User: The target is large ribosomal subunit protein uL10 from Mycobacterium sp.

Target sequence: MAKADKATAVADIAEQFKEATATVVTEYRGLTVANLAQLRRSLGESATYTVAKNTLVKRAAAEAGIDGLDELFTGPTAIAFVQGEPVDAAKAIKAFAKEHKALVIKGGYMEGRALSIDEVNRIADLESREVLLAKLAGAMKGNLAKAAGLFNAPASQVARLAAALQEKKAGEEAA

Starting minibinder: SEEEERELRKRQIKAVVEIMRAAMKREALRLAEEEGYSDVIVPYLFRIADEFSDEVFELAVAEIQ

Predicted structure:
């Protein structure tokens, strides 16, 4: 019975790892309950901030196929599981750590690799997803439009749809 | 046949979308190397490119016919 309860807890944490677009591993020693409530409010729906025992988190990470984090799971550990955009969550955590020095960012995980403290901070400094998309697509708009005008209807169709979709996503960010 | 024509258009759309995807990924690498973005974010930029390209593909295929 107790083993089944721990297995359920591990499965819940593993699901959070699997569903998250990124994770940030922190140490929360010295933060008050009020501080943690404030952090959870600043993350909003972008991330779930979960305090969990290191032994359960290590098992959950293994079940989720997450490697490279085990050395971070020491001391009073809490994990931000990002459901939204990694940049937004990382910015909120970095801003909070600036105001509450007791919060220590230890690292993270994104896109199949472990991240150092410096790498998490660099993600926090990135532009929004939509700005990054605009940069990636901007180099291609002229080339796609030229190719579409020179080659065939499918190329013209793809160029039109790509431009429209990029513009739609840029408008969603501004809203 | 009409079915053969639709499959040809789908293959042509796929080929163009893959050209776009590759160009976006080349730009992601350029950002990491030349514009001061850390190479740690290349996999994330690749995901942005893939998701965008997949959506464009689906939109283009939906217009067949």
């Amino acid at each position: 019975m107790a083993k089944a309860d721990k297995a359920t807890a591990v499965a819940d944490i593993a699901e959070q790892f699997k569903e998250a677009t990124a994770t940030v591993v922190t140490e929360y020693r010295g933060l008050t309950v009020a501080n943690l409530a404030q952090l959870r409010r600043s993350l909003g729906e972008s991330a779930t901030y979960t305090v969990a025992k290191n032994t359960l988190v290590k098992r959950a990470a293994a079940e989720a196929g997450i490697d490279g984090l085990d050395e971070l799971f020491t001391g009073p550990t809490a994990i931000a599981f990002v459901q939204g955009e990694p940049v937004d969550a990382a910015k909120a955590i970095k801003a909070f750590a600036k105001e509450h020095k007791a919060l220590v960012i230890k690292g993270g995980y994104m896109e199949g690799r472990a991240l150092s403290i410096d790498e998490v901070n660099r993600i926090a400094d990135l532009e929004s997803r939509e700005v990054l998309l605009a940069k990636l697509a901007g180099a291609m708009k002229g080339n796609l439009a030229k190719a579409a005008g020179l080659f065939n209807a499918p190329a013209s169709q793809v160029a039109r749809l790509a431009a429209a979709l990029q513009e739609k996503k840029a408008g969603e960010e501004a809203a | 046949s009409e079915e053969e024509e639709r499959e040809l258009r789908k293959r042509q759309i796929k080929a163009v979308v893959e050209i776009m995807r590759a160009a976006m990924k080349r730009e992601a690498l350029r950002l990491a190397e030349e514009e001061g973005y850390s190479d740690v974010i290349v996999p994330y930029l690749f995901r942005i490119a893939d998701e965008f390209s997949d959506e464009v593909f689906e939109l283009a295929v939906a217009e067949i016919q």

Expert: All structures and effects on binding here are computed predictions, not measurements.

User: What does the binder replacement L31->R do?

Expert: It is expected to hurt. L31, on the binder's first helix, grazes the target's K135 and L136. Arginine rests against K135, bringing positive charges together, which may explain the loss. The starting design remains the baseline, the best design so far.

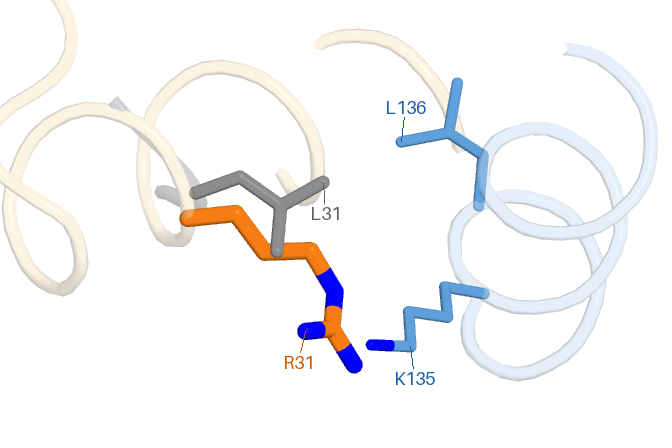
L31->R beside the target's K135 and L136, with the old side chain gray, the new one orange and target residues blue. Dashes in these pictures mark polar contacts in a single prediction; the text goes by what most predictions agree on, which may be fewer bonds.

User: What about E5->R with R26->Q?

Expert: Predicted binding is about the same, so the baseline stays. Neither first-helix position keeps contact with the target before or after, which probably explains why the charge changes are tolerated.

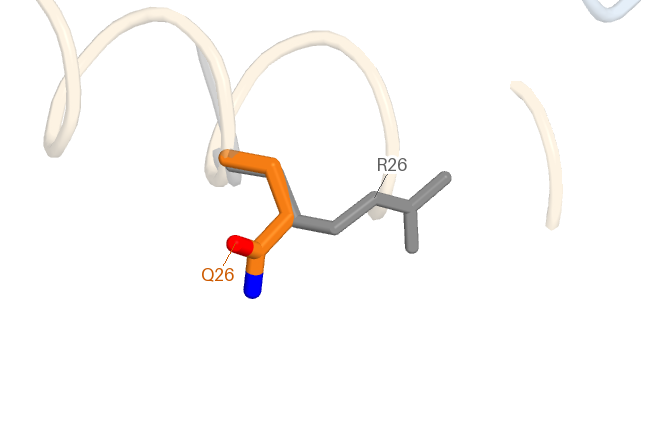
R26->Q, with no target residue near enough to draw.

User: And A23->M with E27->Q?

Expert: This step is expected to help and becomes the baseline. On the first helix, A23 hardly reaches the target's M140, whereas the longer methionine lies against M140 and N143. Q27 keeps the glutamate's contact with target L136 but loses A139. Added nonpolar contact is a plausible cause, though neither replacement is tested alone.

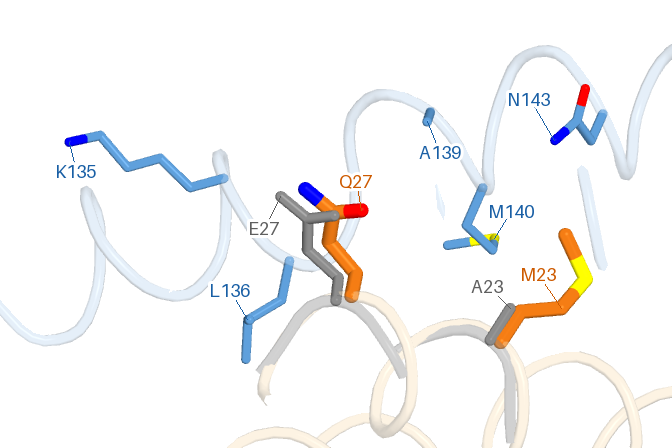
A23->M and E27->Q with the target's L136, A139, M140 and N143.

User: How does M23->A with R26->A fare?

Expert: The result is expected to be a weaker binder and is dropped. A23 touches the target's N143 but loses M140, while position 26 stays out of contact. That points to the missing methionine, without isolating it.

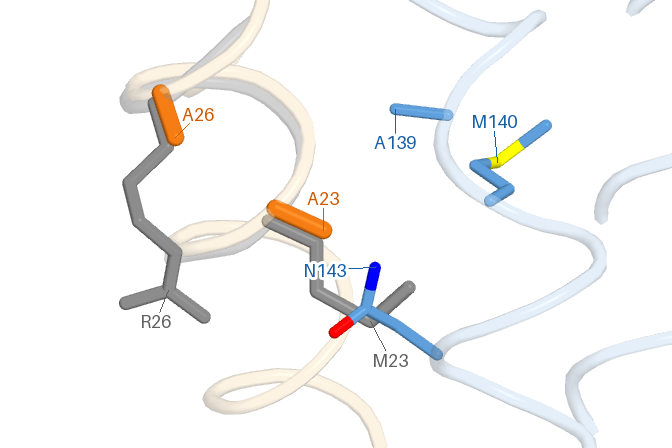
M23->A and R26->A with the target's A139, M140 and N143.

User: What happens with M20->N?

Expert: Little change is expected, and the baseline keeps M20. At this first-helix position, asparagine meets the target's M140 and L144 as methionine does, despite being shorter and polar.

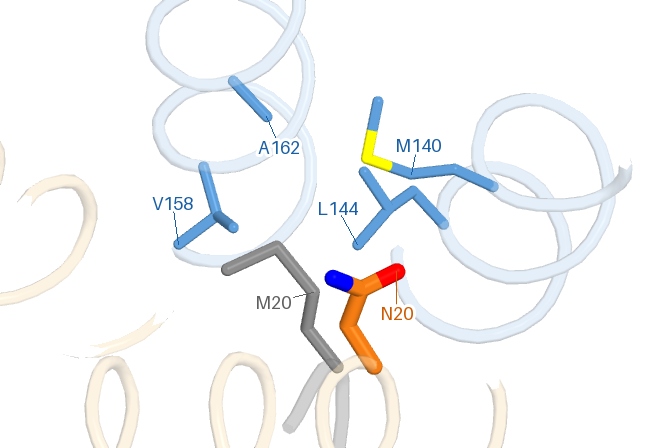
M20->N with the target's M140 and L144.

User: And L31->Q?

Expert: It is expected to hurt, so leucine stays. In the baseline, L31 leans on the target's K135, which glutamine only brushes. Since neutral glutamine and charged arginine both do worse, repulsion cannot explain both results; the position seems to prefer a nonpolar side chain.

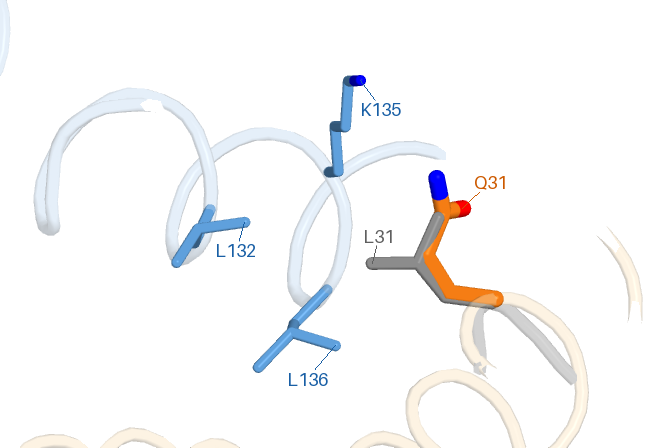
L31->Q with the target's L132, K135 and L136.

User: What about R47->Y with F52->N, on the second helix?

Expert: A far weaker binder is expected, and both are discarded. Y47 still touches the target's E111 but loses the arginine's salt bridge to it. F52 nestles among target L133, A162, L165 and Q166, whereas small, polar asparagine reaches only L133. Losing both a charge pair and hydrophobic packing probably accounts for the large drop.

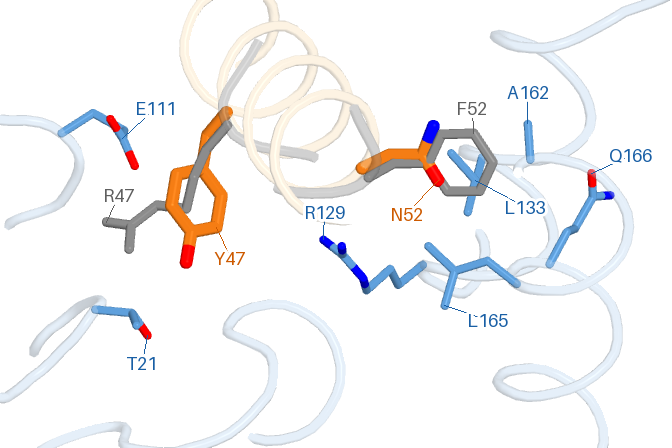
R47->Y and F52->N with the target's E111, L133, A162, L165 and Q166.

User: What if F52->N comes with D39->Q instead?

Expert: This pair is also expected to hurt, though less, and the baseline holds. Early in the second helix, D39 skims the target's R113, while Q39 makes a backbone hydrogen bond with it. N52 again keeps only target L133. The missing aromatic ring, common to both steps, is the likely liability.

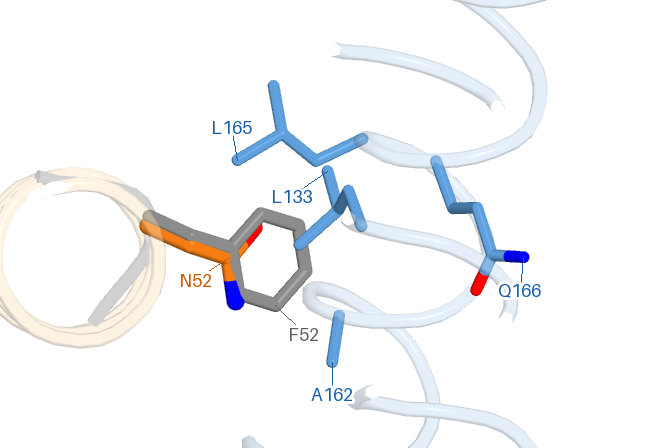
F52->N with the target's L133, A162, L165 and Q166.

User: How about R47->Q with E55->S?

Expert: Weaker binding is expected, so neither is kept. Q47 trades the salt bridge to target E111 for a hydrogen bond to R129. Farther along the second helix, S55 loses the bridge to target K169 and most of the contact with L165. The charge pairs seem valuable, though their contributions cannot be separated.

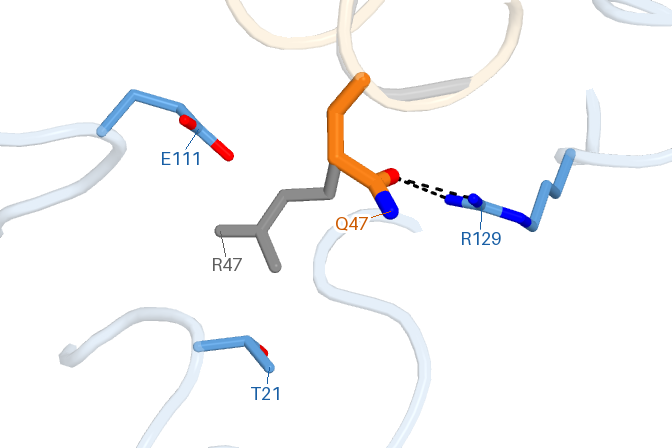
R47->Q with the target's T21, E111 and R129.

User: What does A62->E do?

Expert: It is expected to make little difference, leaving the baseline unchanged. Near the end of the second helix, neither side chain has a lasting contact with the target.

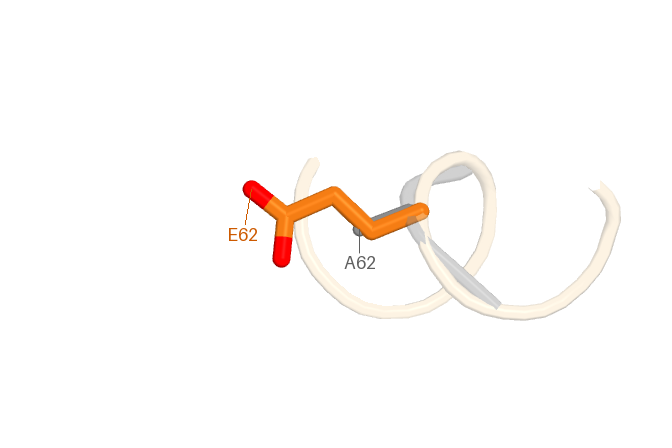
A62->E, with no target residue close enough to show.

User: And D39->P with E51->D?

Expert: Together they are expected to help slightly, and both enter the baseline. P39 only grazes the target's R113, as aspartate does, and D51, midway along the second helix, preserves the salt bridge to target R129. These contacts do not explain the gain, although proline often suits the start of a helix.

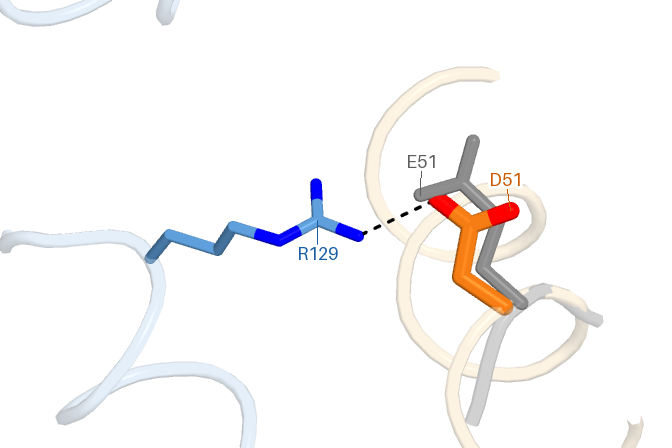
E51->D with the target's R129.

User: What about going back with D51->E?

Expert: No real change is expected, so D51 stays. Either acid pairs with the target's R129. This hints that the previous small gain owes more to proline.

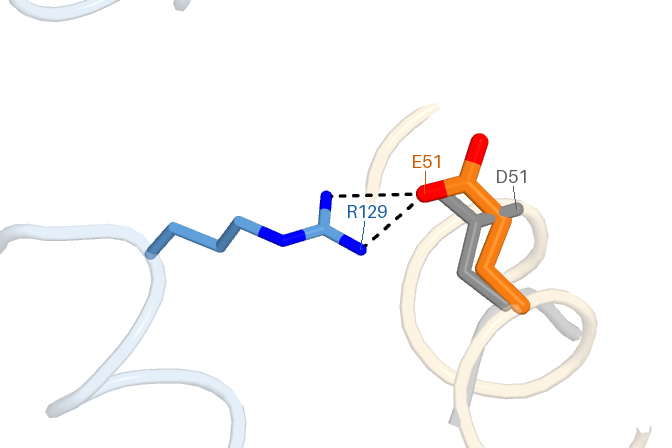
D51->E with the target's R129.

User: And V16->A together with D51->E?

Expert: Predicted binding stays level, and neither is adopted. On the first helix, alanine keeps the valine's contacts with target A155 and V158 but loses P154, which the binder's R9 now touches, perhaps compensating. E51 maintains the bridge to target R129.

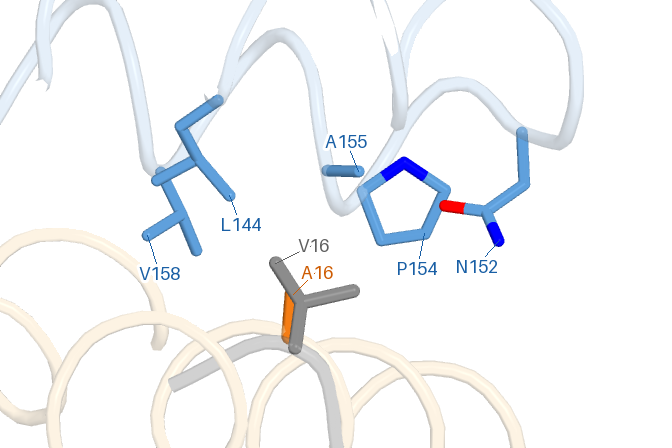
V16->A with the target's P154, A155 and V158.

User: How does P43->A fare?

Expert: This design is expected to be a slightly stronger binder and becomes the baseline. Both residues sit against the target's E111, so that contact offers no explanation. Position 43 lies farther into the second helix than 39, where alanine may support the backbone better than proline.

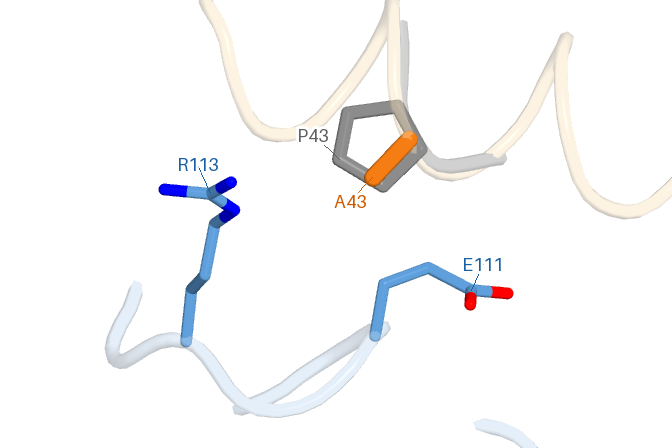
P43->A with the target's E111 and R113.

User: What about M20->L?

Expert: The expected effect is neutral, and M20 remains. Leucine keeps the contact with target M140 but gives up L144, apparently at little cost.

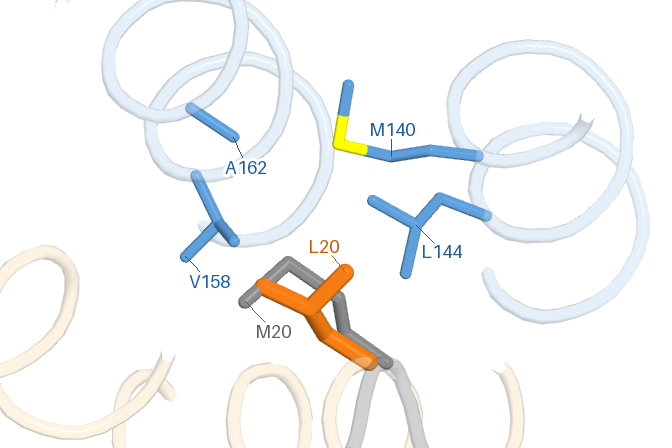
M20->L with the target's M140 and L144.

User: Which design comes out best?

Expert: The one carrying A23->M, E27->Q, D39->P, P43->A and E51->D. It is expected to be a far stronger binder than the start, and its interface is predicted with confidence.

Final sequence: SEEEERELRKRQIKAVVEIMRAMMKRQALRLAEEEGYSPVIVAYLFRIADDFSDEVFELAVAEIQ

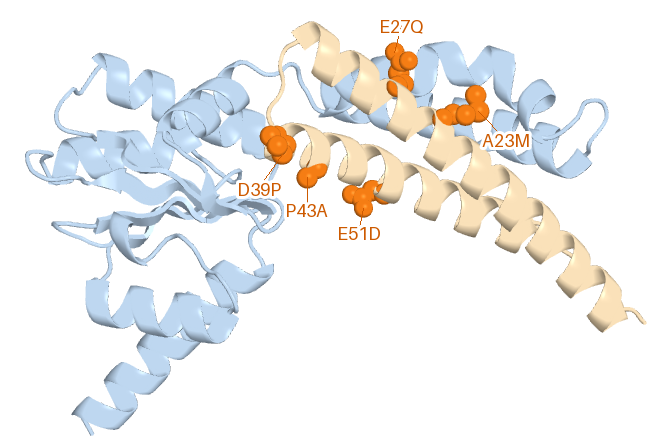
The final complex, with the target pale blue, the binder pale orange and side chains that differ from the start as orange spheres.

User: What does this target want from a binder?

Expert: The predictions favor a hydrophobic face spanning both helices, flanked by complementary charges. On the first helix, that means a long nonpolar side chain at 23, kept together with Q27, against the target's M140, and leucine at 31 beside target K135. On the second, it means aromatic F52 among target L133, A162 and L165, a positive residue at 47 for target E111, and acids at 51 and 55 for target R129 and K169. The binder's Y44, I48 and E63 also carry the modelled interface, but go untested.

Positions 16 and 20 tolerate the replacements tried, and either acid serves at 51. The predictions lean slightly toward alanine at 43 and, less certainly, proline at 39. They argue against polar or positive residues at 31, and probably against shrinking M23 or F52 or removing the salt bridges at 47 and 55.